Student: The target is a bacterial ribosome hibernation promoting factor, and the binder is an antibody Fv.

Target: MNFNITARHFKLKDDLKNYVEEKVKKLDRYYDNILEVDVVLGWEKLNRYTELRIKVYNKQIVIKEVSDEIRKSFDLALDRAERQLKKYKEKLRNPAKSKTVEV

Starting design: VH: QVQLVQSGAEVKKPGESVKVSCKASGYTFTDAYMHWVRQAPGQGLEWMGWIDPEDGETQYNEKFKGRVTITADKSTSTAYMELSSLRSEDTAVYYCARHKGSDEYWGQGTTVTVSS VL: DIQMTQSPSSLSASVGDRVTITCKASQNIYYVLAWYQQKPGKAPKLLISSADTLQSGVPSRFSGSGSGTDFTLTISSLQPEDFATYFCQQRYGDRVTFGQGTKVEIK

A model of the two together, with the target as the first chain:
């Protein structure tokens, strides 16, 4: 899994960087074939936003969350990512399941 | 402790200007945005604008465009709101508020009365 | 500018009641929504930031929910000190806007 963090309009300190890295590594719990995760953390005036781009075999999951705190925005984006990865994994495991006649 | 102390009540005539001060203490003045909010008698809250005291960047409510000026003096840790060409509907309590993420403190309010 | 519409404009309730106030944004503001309480003659008090983050010192009977355009403030068991006017506020757009307020009165 390739992993990138970009900070926009603020200085990314080590404690936040380490928090993001630890949490992103845990995405493998939900789907073990993640190719790339790009994390954009940003400040825009009063807004604190996170954009996640997660590349899997034939799909890119793109998530943006915004709040007034950067860690909250990241946690919100990560929660959606986990749910979408779980949903994607279920889709891949189940295409043959929906064809009960074929075995 | 964070404290915002505003200047005293003012009585003005239509067409005049008012400048309300907000002196900040208990934090590094340049670390938080300063907002100005007003409330006419019996009415809701109306945002007037904000300033970033670090670089002087401002944003204003379009309703007050051309009449409101928000400034900050780093040497005295004081923000100012000036409203020109006053009208009777500008009669309100004017608040300053410190915003840093979800940290927020309000001044005590300054009553401005506009009457002929 | 982003319009914030609160419902209801006022309500009457008894101590112990569950109170729900809604706020609708004219466009997606994600989670950038705050709830304020104001008592007569006092400055507004921030209760909830980022739609659902309870501020320090605010009683746990207050809660916020929602995202995007639809938001709710809930008081699970109304207390005598909760009779006040409540405002929502968005800070997502270039300019901040408040809802018109909801006055909560004793029945």
């Amino acid at each position: 899994m390739n992993f990138n963090i970009t900070a926009r309009h603020f200085k990314l300190k080590d404690d936040l960087k380490n928090y993001v890295e630890e949490k992103v590594k845990k995405l493998d719990r939900y789907y073990d074939n993640i190719l790339e995760v790009d994390v954009v953390l940003g400040w825009e005036k009063l807004n604190r936003y996170t954009e996640l781009r997660i590349k899997v075999y034939n799909k890119q999951i793109v998530i943006k969350e915004v709040s007034d705190e950067i860690r909250k925005s990241f946690d919100l984006a990560l929660d959606r990512a986990e749910r979408q990865l779980k949903k994607y994994k279920e889709k891949l495991r189940n295409p043959a399941k929906s064809k009960t006649v074929e075995v | 402790q964070v404290q915002l102390v505003q200047s005293g009540a003012e009585v003005k005539k239509p067409g005049e200007s008012v400048k309300v001060s907000c002196k900040a203490s208990g934090y590094t003045f340049t670390d938080a945005y300063m907002h100005w909010v007003r409330q006419a008698p019996g009415q809701g809250l109306e945002w007037m604008g904000w300033i970033d005291p670090e670089d002087g960047e401002t944003q204003y409510n379009e309703k007050f465009k051309g009449r409101v000026t928000i400034t900050a003096d780093k040497s005295t840790s004081t923000a100012y709101m000036e409203l020109s060409s006053l009208r009777s509907e500008d009669t309100a309590v004017y608040y300053c508020a410190r915003h840093k993420g979800s940290d927020e403190y309000w001044g005590q309010g300054t009553t401005v009365t506009v009457s002929s | 500018d982003i319009q914030m519409t609160q419902s209801p404009s006022s309500l009457s309730a008894s101590v112990g009641d569950r109170v729900t106030i809604t706020c609708k944004a004219s466009q997606n503001i994600y989670y950038v929504l705050a709830w304020y309480q104001q008592k007569p003659g006092k400055a507004p008090k921030l209760l909830i930031s980022s739609a659902d983050t309870l501020q320090s010192g605010v009683p746990s009977r207050f809660s916020g929910s929602g995202s995007g355009t639809d938001f709710t403030l809930t008081i699970s068991s109304l207390q005598p000190e909760d009779f006040a006017t409540y405002f929502c506020q968005q800070r997502y757009g270039d300019r901040v806007t408040f809802g018109q307020g909801t006055k909560v009165e004793i029945k």

Where do they meet?

Tutor: The site spans the target's K45/L46 loop and neighbouring N47, strand residues K64 to S67, the acidic loop pair D68 and E69, and helical K72 and L76. Every structure and binding effect here is inferred by computation, not observed. Numbering is sequential along each chain; H: and L: mark the heavy and light chains, and target residues have no prefix. Each step is compared with the incumbent, the best design so far.

Student: H:Y33 packs against K45 and L46, H:S102 hydrogen-bonds to E69, and L:V32 rests on V66 and S67. Rate H:Y33K/H:S102R/L:V32I: helps, hurts, or neutral?

Tutor: It is predicted to hurt badly. No reliable pose emerges. Replacing a ring with a positive charge beside K45 may contribute, but the swaps cannot be separated.

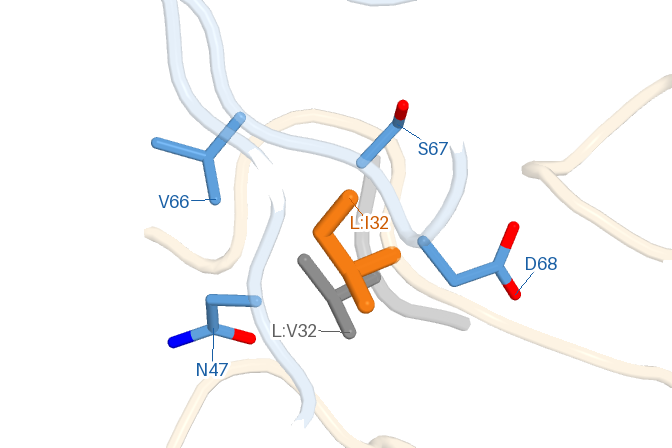
L:V32I is overlaid near V66 and S67, with the old side chain gray, the new one orange and target residues blue. Dashes in these pictures mark polar contacts in a single prediction; only those that persist from model to model count as bonds in the text.

Student: L:S50 hydrogen-bonds to D68 and K72, and L:D52 forms a salt bridge with K72. Categorise H:Y33P/L:V32L/L:S50G/L:D52S: affinity-enhancing, affinity-reducing, or affinity-neutral.

Tutor: Strongly affinity-reducing, by prediction. The binder cannot be placed with confidence. Losing a ring, a hydroxyl and a salt bridge together plausibly undermines both ends of the site.

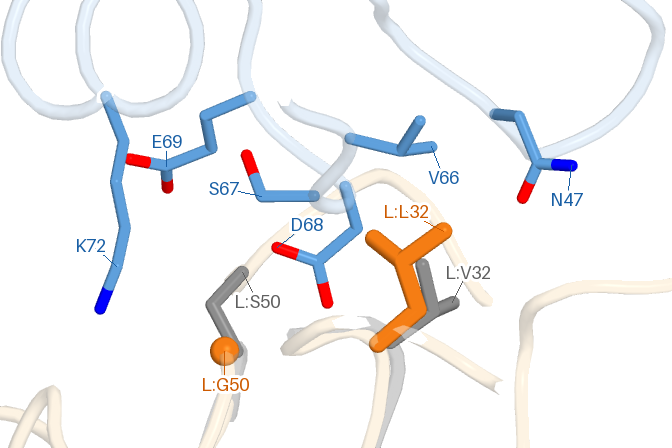
L:S50G and L:V32L are overlaid near V66, S67, D68 and K72.

Student: L:Y30 lies along K64 to V66, while L:R91 touches L46 and pairs with D68. Does binding survive L:Y30K/L:S50R/L:R91K intact?

Tutor: No, it is expected to weaken greatly, and the pose is uncertain. Arginine may be too bulky and positive for the serine's place beside K72.

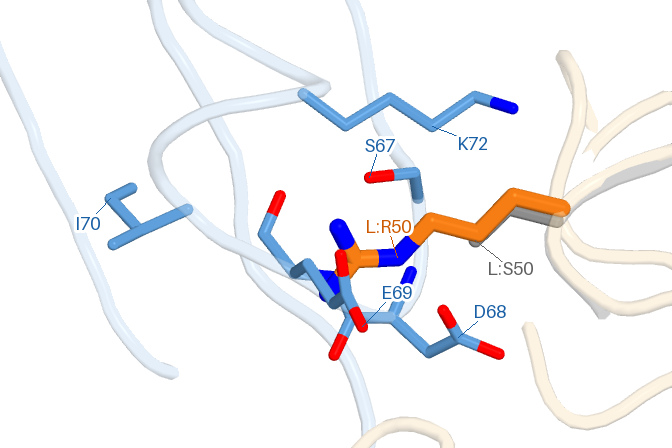
L:S50R is overlaid near D68, E69 and K72.

Student: H:S102 and L:D52 still hold E69 and K72, and L:G93 has no steady contact. How do you rate H:S102G/L:D52T/L:G93R?

Tutor: It is predicted to help greatly, and becomes the incumbent. L:R93 makes backbone hydrogen bonds to L46 and N47, L:T52 hydrogen-bonds to K72, and H:G102 only grazes the acidic loop. L:R91 takes over from L:Y92 in bonding to N47, H:W50 reaches L46, and L:D94 meets K45. Replacing flexible glycine may steady CDR-L3, though no swap earns the credit alone.

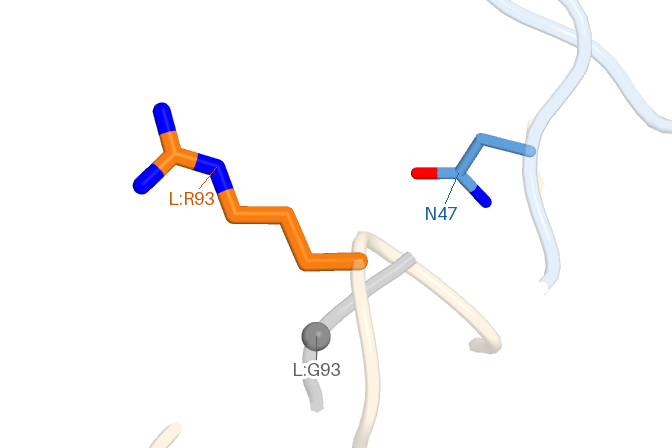
L:G93R is shown beside N47.

Student: Besides L:Y30 on the strand, we have L:R91 at N47, L:Y92 on V66 and L:D94 on K45. How would you categorise L:Y30N/L:R91G/L:Y92S/L:D94L?

Tutor: As sharply affinity-reducing in the model. No dependable pose remains, perhaps because two rings and two charged side chains leave the interface at once.

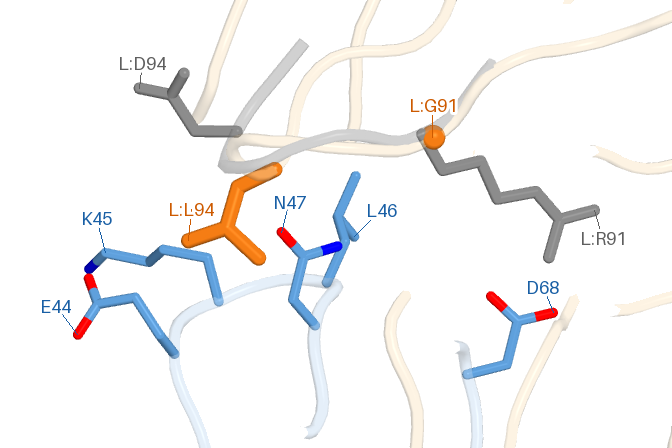
L:D94L and L:R91G are overlaid near K45, L46, N47 and D68.

Student: L:Y31 packs against E65 and L76, and pairs backbones with V66. Does binding survive L:Y31T?

Tutor: No, predicted binding falls steeply. Threonine hydrogen-bonds to V66's backbone but loses the packing. L:S50 picks up S67 while losing its backbone-mediated bonds with D68 and K72. This lone swap suggests that the ring spans strand and helix and helps seat the neighbouring loop.

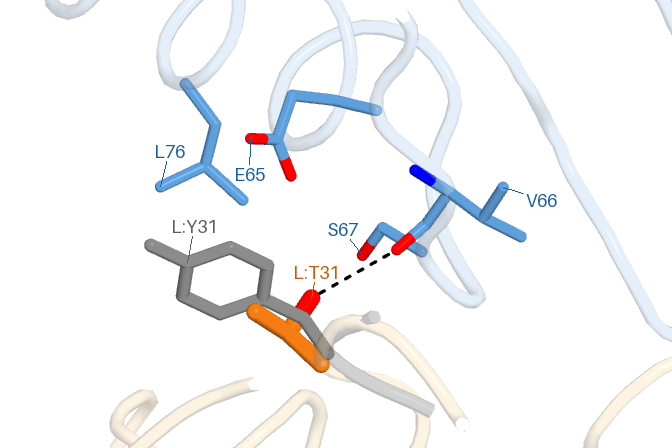
L:Y31T is shown with E65, V66 and L76.

Student: H:E57 forms a salt bridge with K45, and H:K100 has no lasting contact. With that same tyrosine, rate H:E57D/H:K100F/L:Y31F.

Tutor: It hurts considerably, the model says. Yet H:D57 keeps the bridge, L:F31 keeps the tyrosine's contacts, and H:F100 stays off the target. The contacts do not explain the loss.

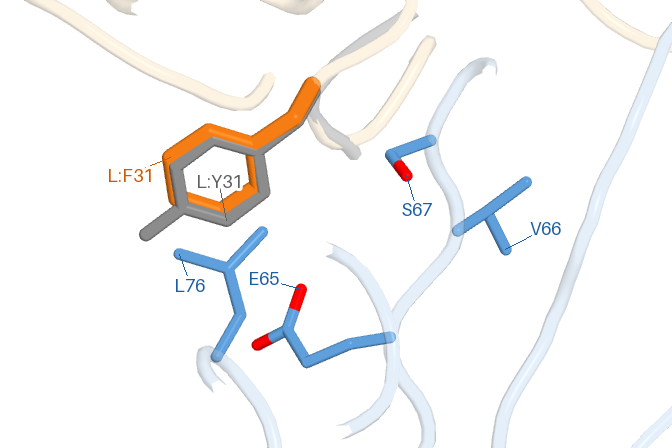
L:Y31F is shown with E65, V66 and L76.

Student: Neither H:A32 nor H:E104 touches the target steadily. Categorise H:A32S/H:E57D/H:E104M/L:Y31F.

Tutor: Affinity-enhancing, by prediction, and all four swaps enter the incumbent. H:D57 and L:F31 again preserve their contacts. H:S32 and H:M104 make none, but H:Y33 gains a hydrogen bond to K45's backbone and H:H99 packs against L46, suggesting indirect effects on the loops. The shared swaps cast suspicion on H:K100F in the previous step, although the two new ones could be compensating for a cost.

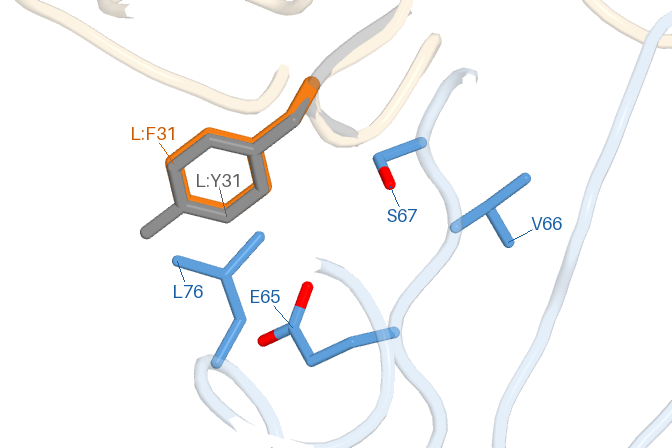
L:Y31F is shown beside E65, V66, S67 and L76.

Student: H:Y33 now bonds to K45 as well as packing there, L:Y30 covers K64 and V66, and L:S50 holds D68 and K72. Does binding survive H:Y33F/L:Y30L/L:S50V?

Tutor: No, the model has it weakening greatly as the pose shifts. H:F33 packs without the hydrogen bond, L:L30 moves to target Y49, and L:V50 to V66. L:F31 loses its backbone pairing, though H:K100 finds D68. Removing the hydroxyls probably loosens the anchors that set the binder's position.

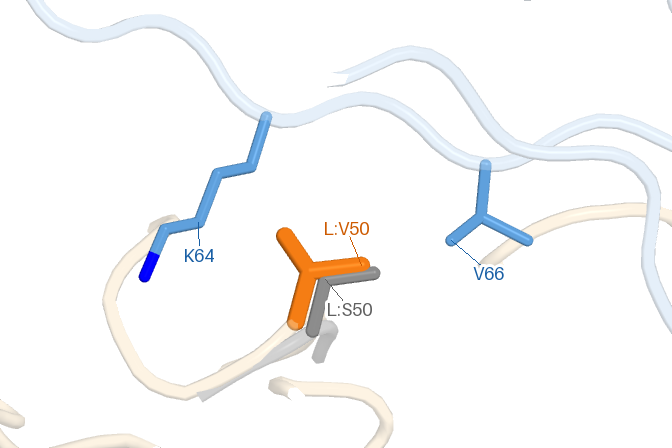
L:S50V is shown near K64 and V66, with the earlier binder overlaid.

Student: H:D57 pairs with K45, H:G102's backbone bonds to E69, L:R93 holds L46 and N47, and L:R95 only brushes L46. Rate H:D57E/H:G102S/L:R93G/L:R95T.

Tutor: It is computed to hurt a great deal. H:E57 and H:S102 add contacts with K45 and E69, and L:T95 stays peripheral. However, L:G93 loses the L46 bond, and L:S50 one to K72. Those backbone bonds may matter more than the added contacts.

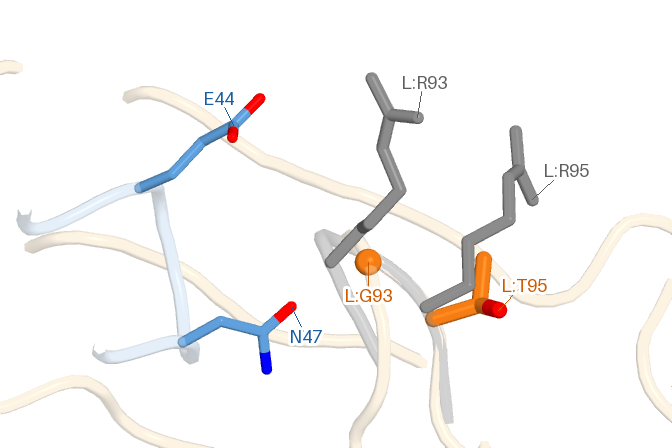
L:R93G and L:R95T are shown with E44 and N47.

Student: H:D52, in CDR-H2, has no steady partner on the target. Which category fits H:D52K?

Tutor: Affinity-enhancing in the prediction, so it joins the incumbent. The lysine has no steady partner either, leaving the gain unexplained by contacts. An effect on loop shape or longer-range electrostatics is possible.

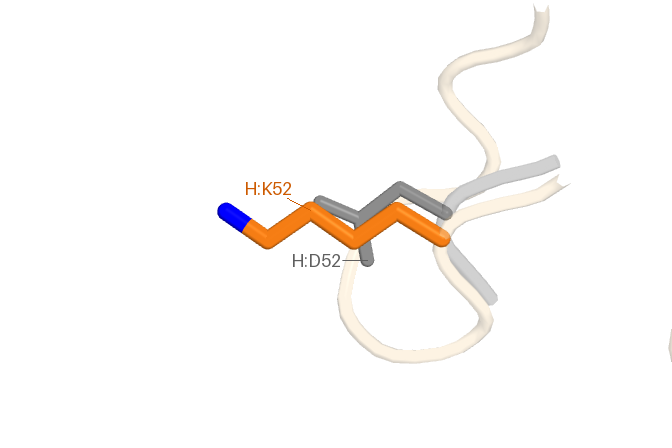
H:D52K is shown, with no target residue close enough to draw.

Student: H:H99 touches L46, framework residue L:S49 skims D68 and K72, L:S50 bonds to both, and L:D94 meets K45. Does binding survive H:H99I/L:S49F/L:S50H/L:D94R?

Tutor: No, a large loss is predicted, with no trustworthy pose. Two rings may crowd D68 and K72, and the arginine may repel K45.

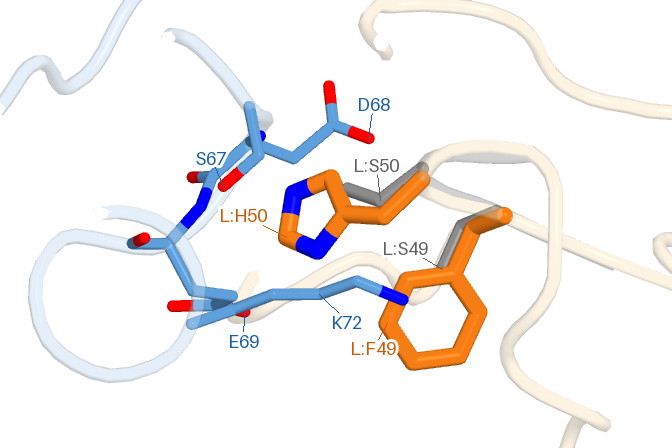
L:S50H and L:S49F are overlaid near D68, E69 and K72.

Student: H:G101 grazes D68 and E69, and L:T52 bonds to K72. L:Y30 still covers the strand, and L:R93 holds L46 and N47. Rate H:G101Y/L:Y30F/L:T52D/L:R93S.

Tutor: It hurts heavily in the model. H:Y101 reaches W43 and L:D52 restores the K72 salt bridge, but L:F30 loses K64 and L:S93 gives up both backbone bonds. H:G102 and L:S50 lose bonds too. The new contacts apparently cannot repay that disruption.

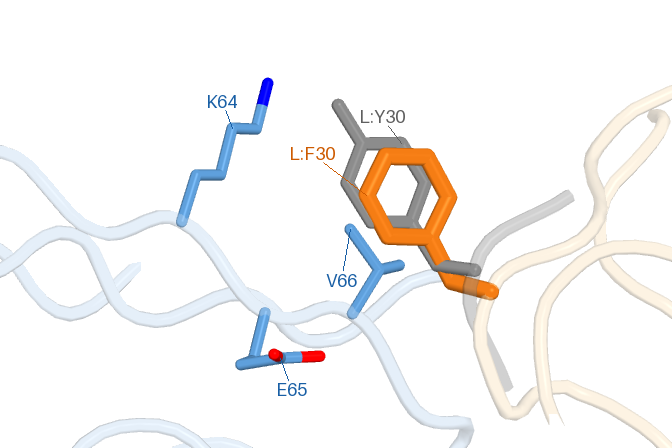
L:Y30F is shown with K64, E65 and V66.

Student: H:Y33 remains against K45 and L46, bonded to K45's backbone. Categorise H:Y33W.

Tutor: Strongly affinity-reducing, as modelled. The pose shifts and tryptophan lands on K89, while bonds to E69 and the D68 backbone disappear elsewhere. Being aromatic is apparently insufficient: the larger ring probably cannot match tyrosine's fit and hydrogen bond.

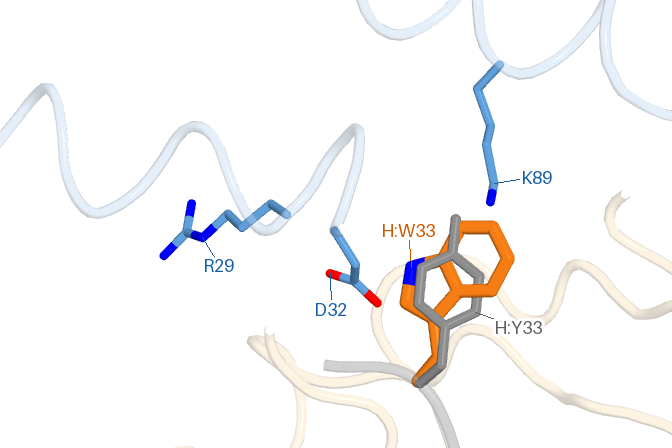
H:Y33W is shown near target R29, D32 and K89, with the earlier binder overlaid.

Student: H:K100 has no firm contact, L:V32 rests on V66 and S67, and L:S49 skims D68 and K72. Does binding survive H:K100N/L:V32D/L:S49R?

Tutor: No, it is expected to weaken. L:R49 forms a salt bridge with E69, and H:N100 stays clear. L:D32 leaves V66 and bonds to D68's backbone, which puts two negative charges close together. That repulsion may explain why L:S50 and L:R91 lose backbone bonds.

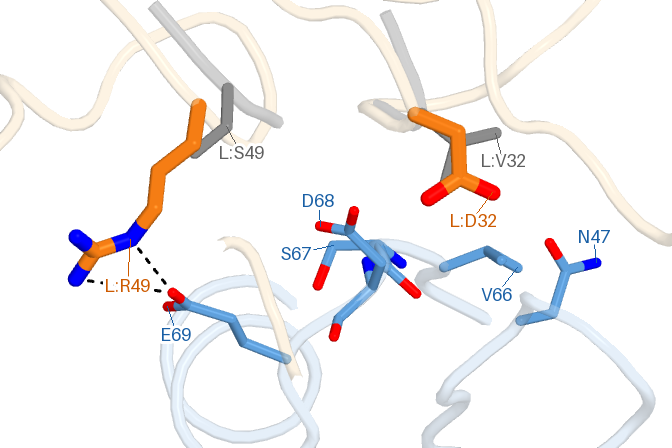
L:V32D and L:S49R are shown with V66, S67, D68 and E69.

Student: H:Y33 and L:R93 both grip the K45/L46 loop, L:R95 just brushes it, and H:M104 has no steady contact. Rate H:Y33F/H:M104D/L:R93G/L:R95T.

Tutor: It is predicted to hurt severely. H:D104 and L:T95 add nothing at the interface. H:F33 loses the K45 bond, L:G93 loses the L46 bond, and H:H99 leaves L46. Both chains slacken their hold on one loop, a likely cause.

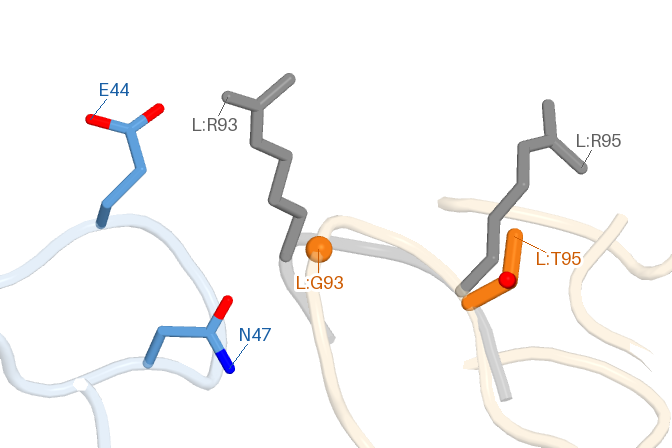
L:R93G and L:R95T are shown near E44 and N47.

Student: L:R93 bonds to L46 and N47 through its backbone. Categorise L:R93K.

Tutor: About affinity-neutral, by prediction, so the incumbent keeps arginine. Lysine preserves both bonds, whereas the glycine and serine variants lack the one to L46. A long, basic side chain may support the right backbone shape.

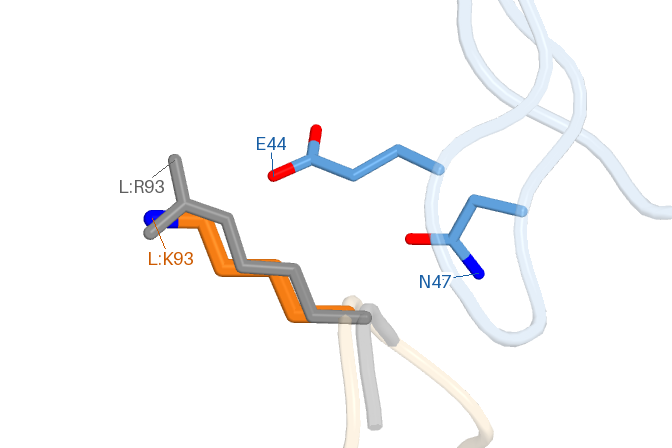
L:R93K is shown with E44 and N47.

Student: H:D57 and L:D94 contact K45, L:R91 holds N47 and D68, and L:Y92 lightly touches N47 and V66. Does binding survive H:D57N/L:R91K/L:Y92R/L:D94Y?

Tutor: No, predicted binding drops sharply and the pose is different. H:N57 loses its partner, L:K91 brushes M1 and N2, L:R92 bonds to N4, and L:Y94 meets N2 and E36. Losing both acids near K45 may help release the original site.

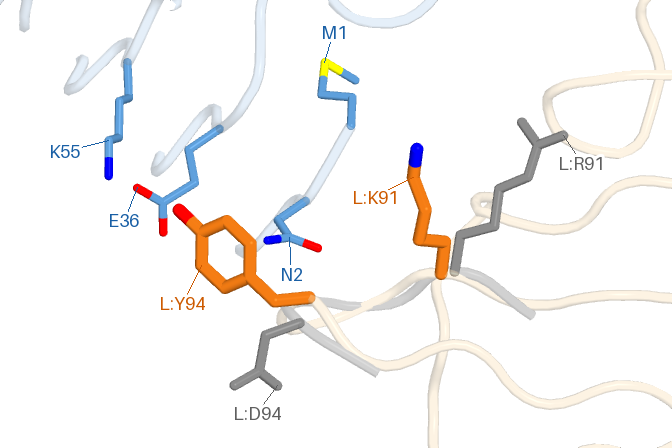
L:D94Y and L:R91K are shown near M1, N2 and E36, with the earlier binder overlaid.

Student: Which design comes out best?

Tutor: The incumbent established by H:D52K, which also carries H:A32S/H:E57D/H:S102G/H:E104M and L:Y31F/L:D52T/L:G93R. Its predicted binding is far better than the start's, with a confidently modelled interface.

Final design: VH: QVQLVQSGAEVKKPGESVKVSCKASGYTFTDSYMHWVRQAPGQGLEWMGWIKPEDGDTQYNEKFKGRVTITADKSTSTAYMELSSLRSEDTAVYYCARHKGGDMYWGQGTTVTVSS VL: DIQMTQSPSSLSASVGDRVTITCKASQNIYFVLAWYQQKPGKAPKLLISSATTLQSGVPSRFSGSGSGTDFTLTISSLQPEDFATYFCQQRYRDRVTFGQGTKVEIK

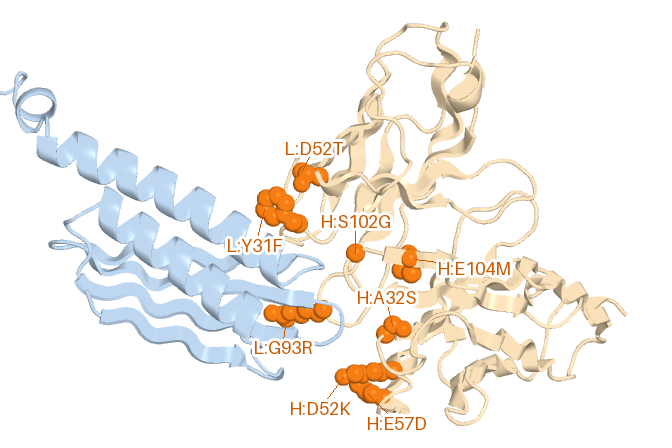
The whole final complex is shown with the target pale blue, the binder pale orange and the changed side chains as orange spheres.

Student: So what does this target want from a binder?

Tutor: The predictions favor enclosing K45 and L46 with tyrosine at H:33, supported by H:H35, H:W50 and H:H99, with acids at H:57 and L:94 near K45. Arginine or lysine suits L:93, whose backbone holds L46 and N47.

Along the strand, they favor tyrosine at L:30, an aromatic ring at L:31 reaching E65 and L76, and compact, nonpolar valine at L:32. Around D68 and K72, they favor small hydroxyl-bearing residues, L:S50, L:T52 and L:T53, with L:R91 pairing with D68 and the H:G102 backbone meeting E69. Lysine at H:52 is favored without any steady contact.

The clearest things to avoid are threonine at L:31 and tryptophan at H:33, each tested alone. Replacing L:S50, placing an acid beside D68, or losing the backbone bond to L46 also accompanies weaker predicted binding, but always alongside other swaps, so those warnings are less certain.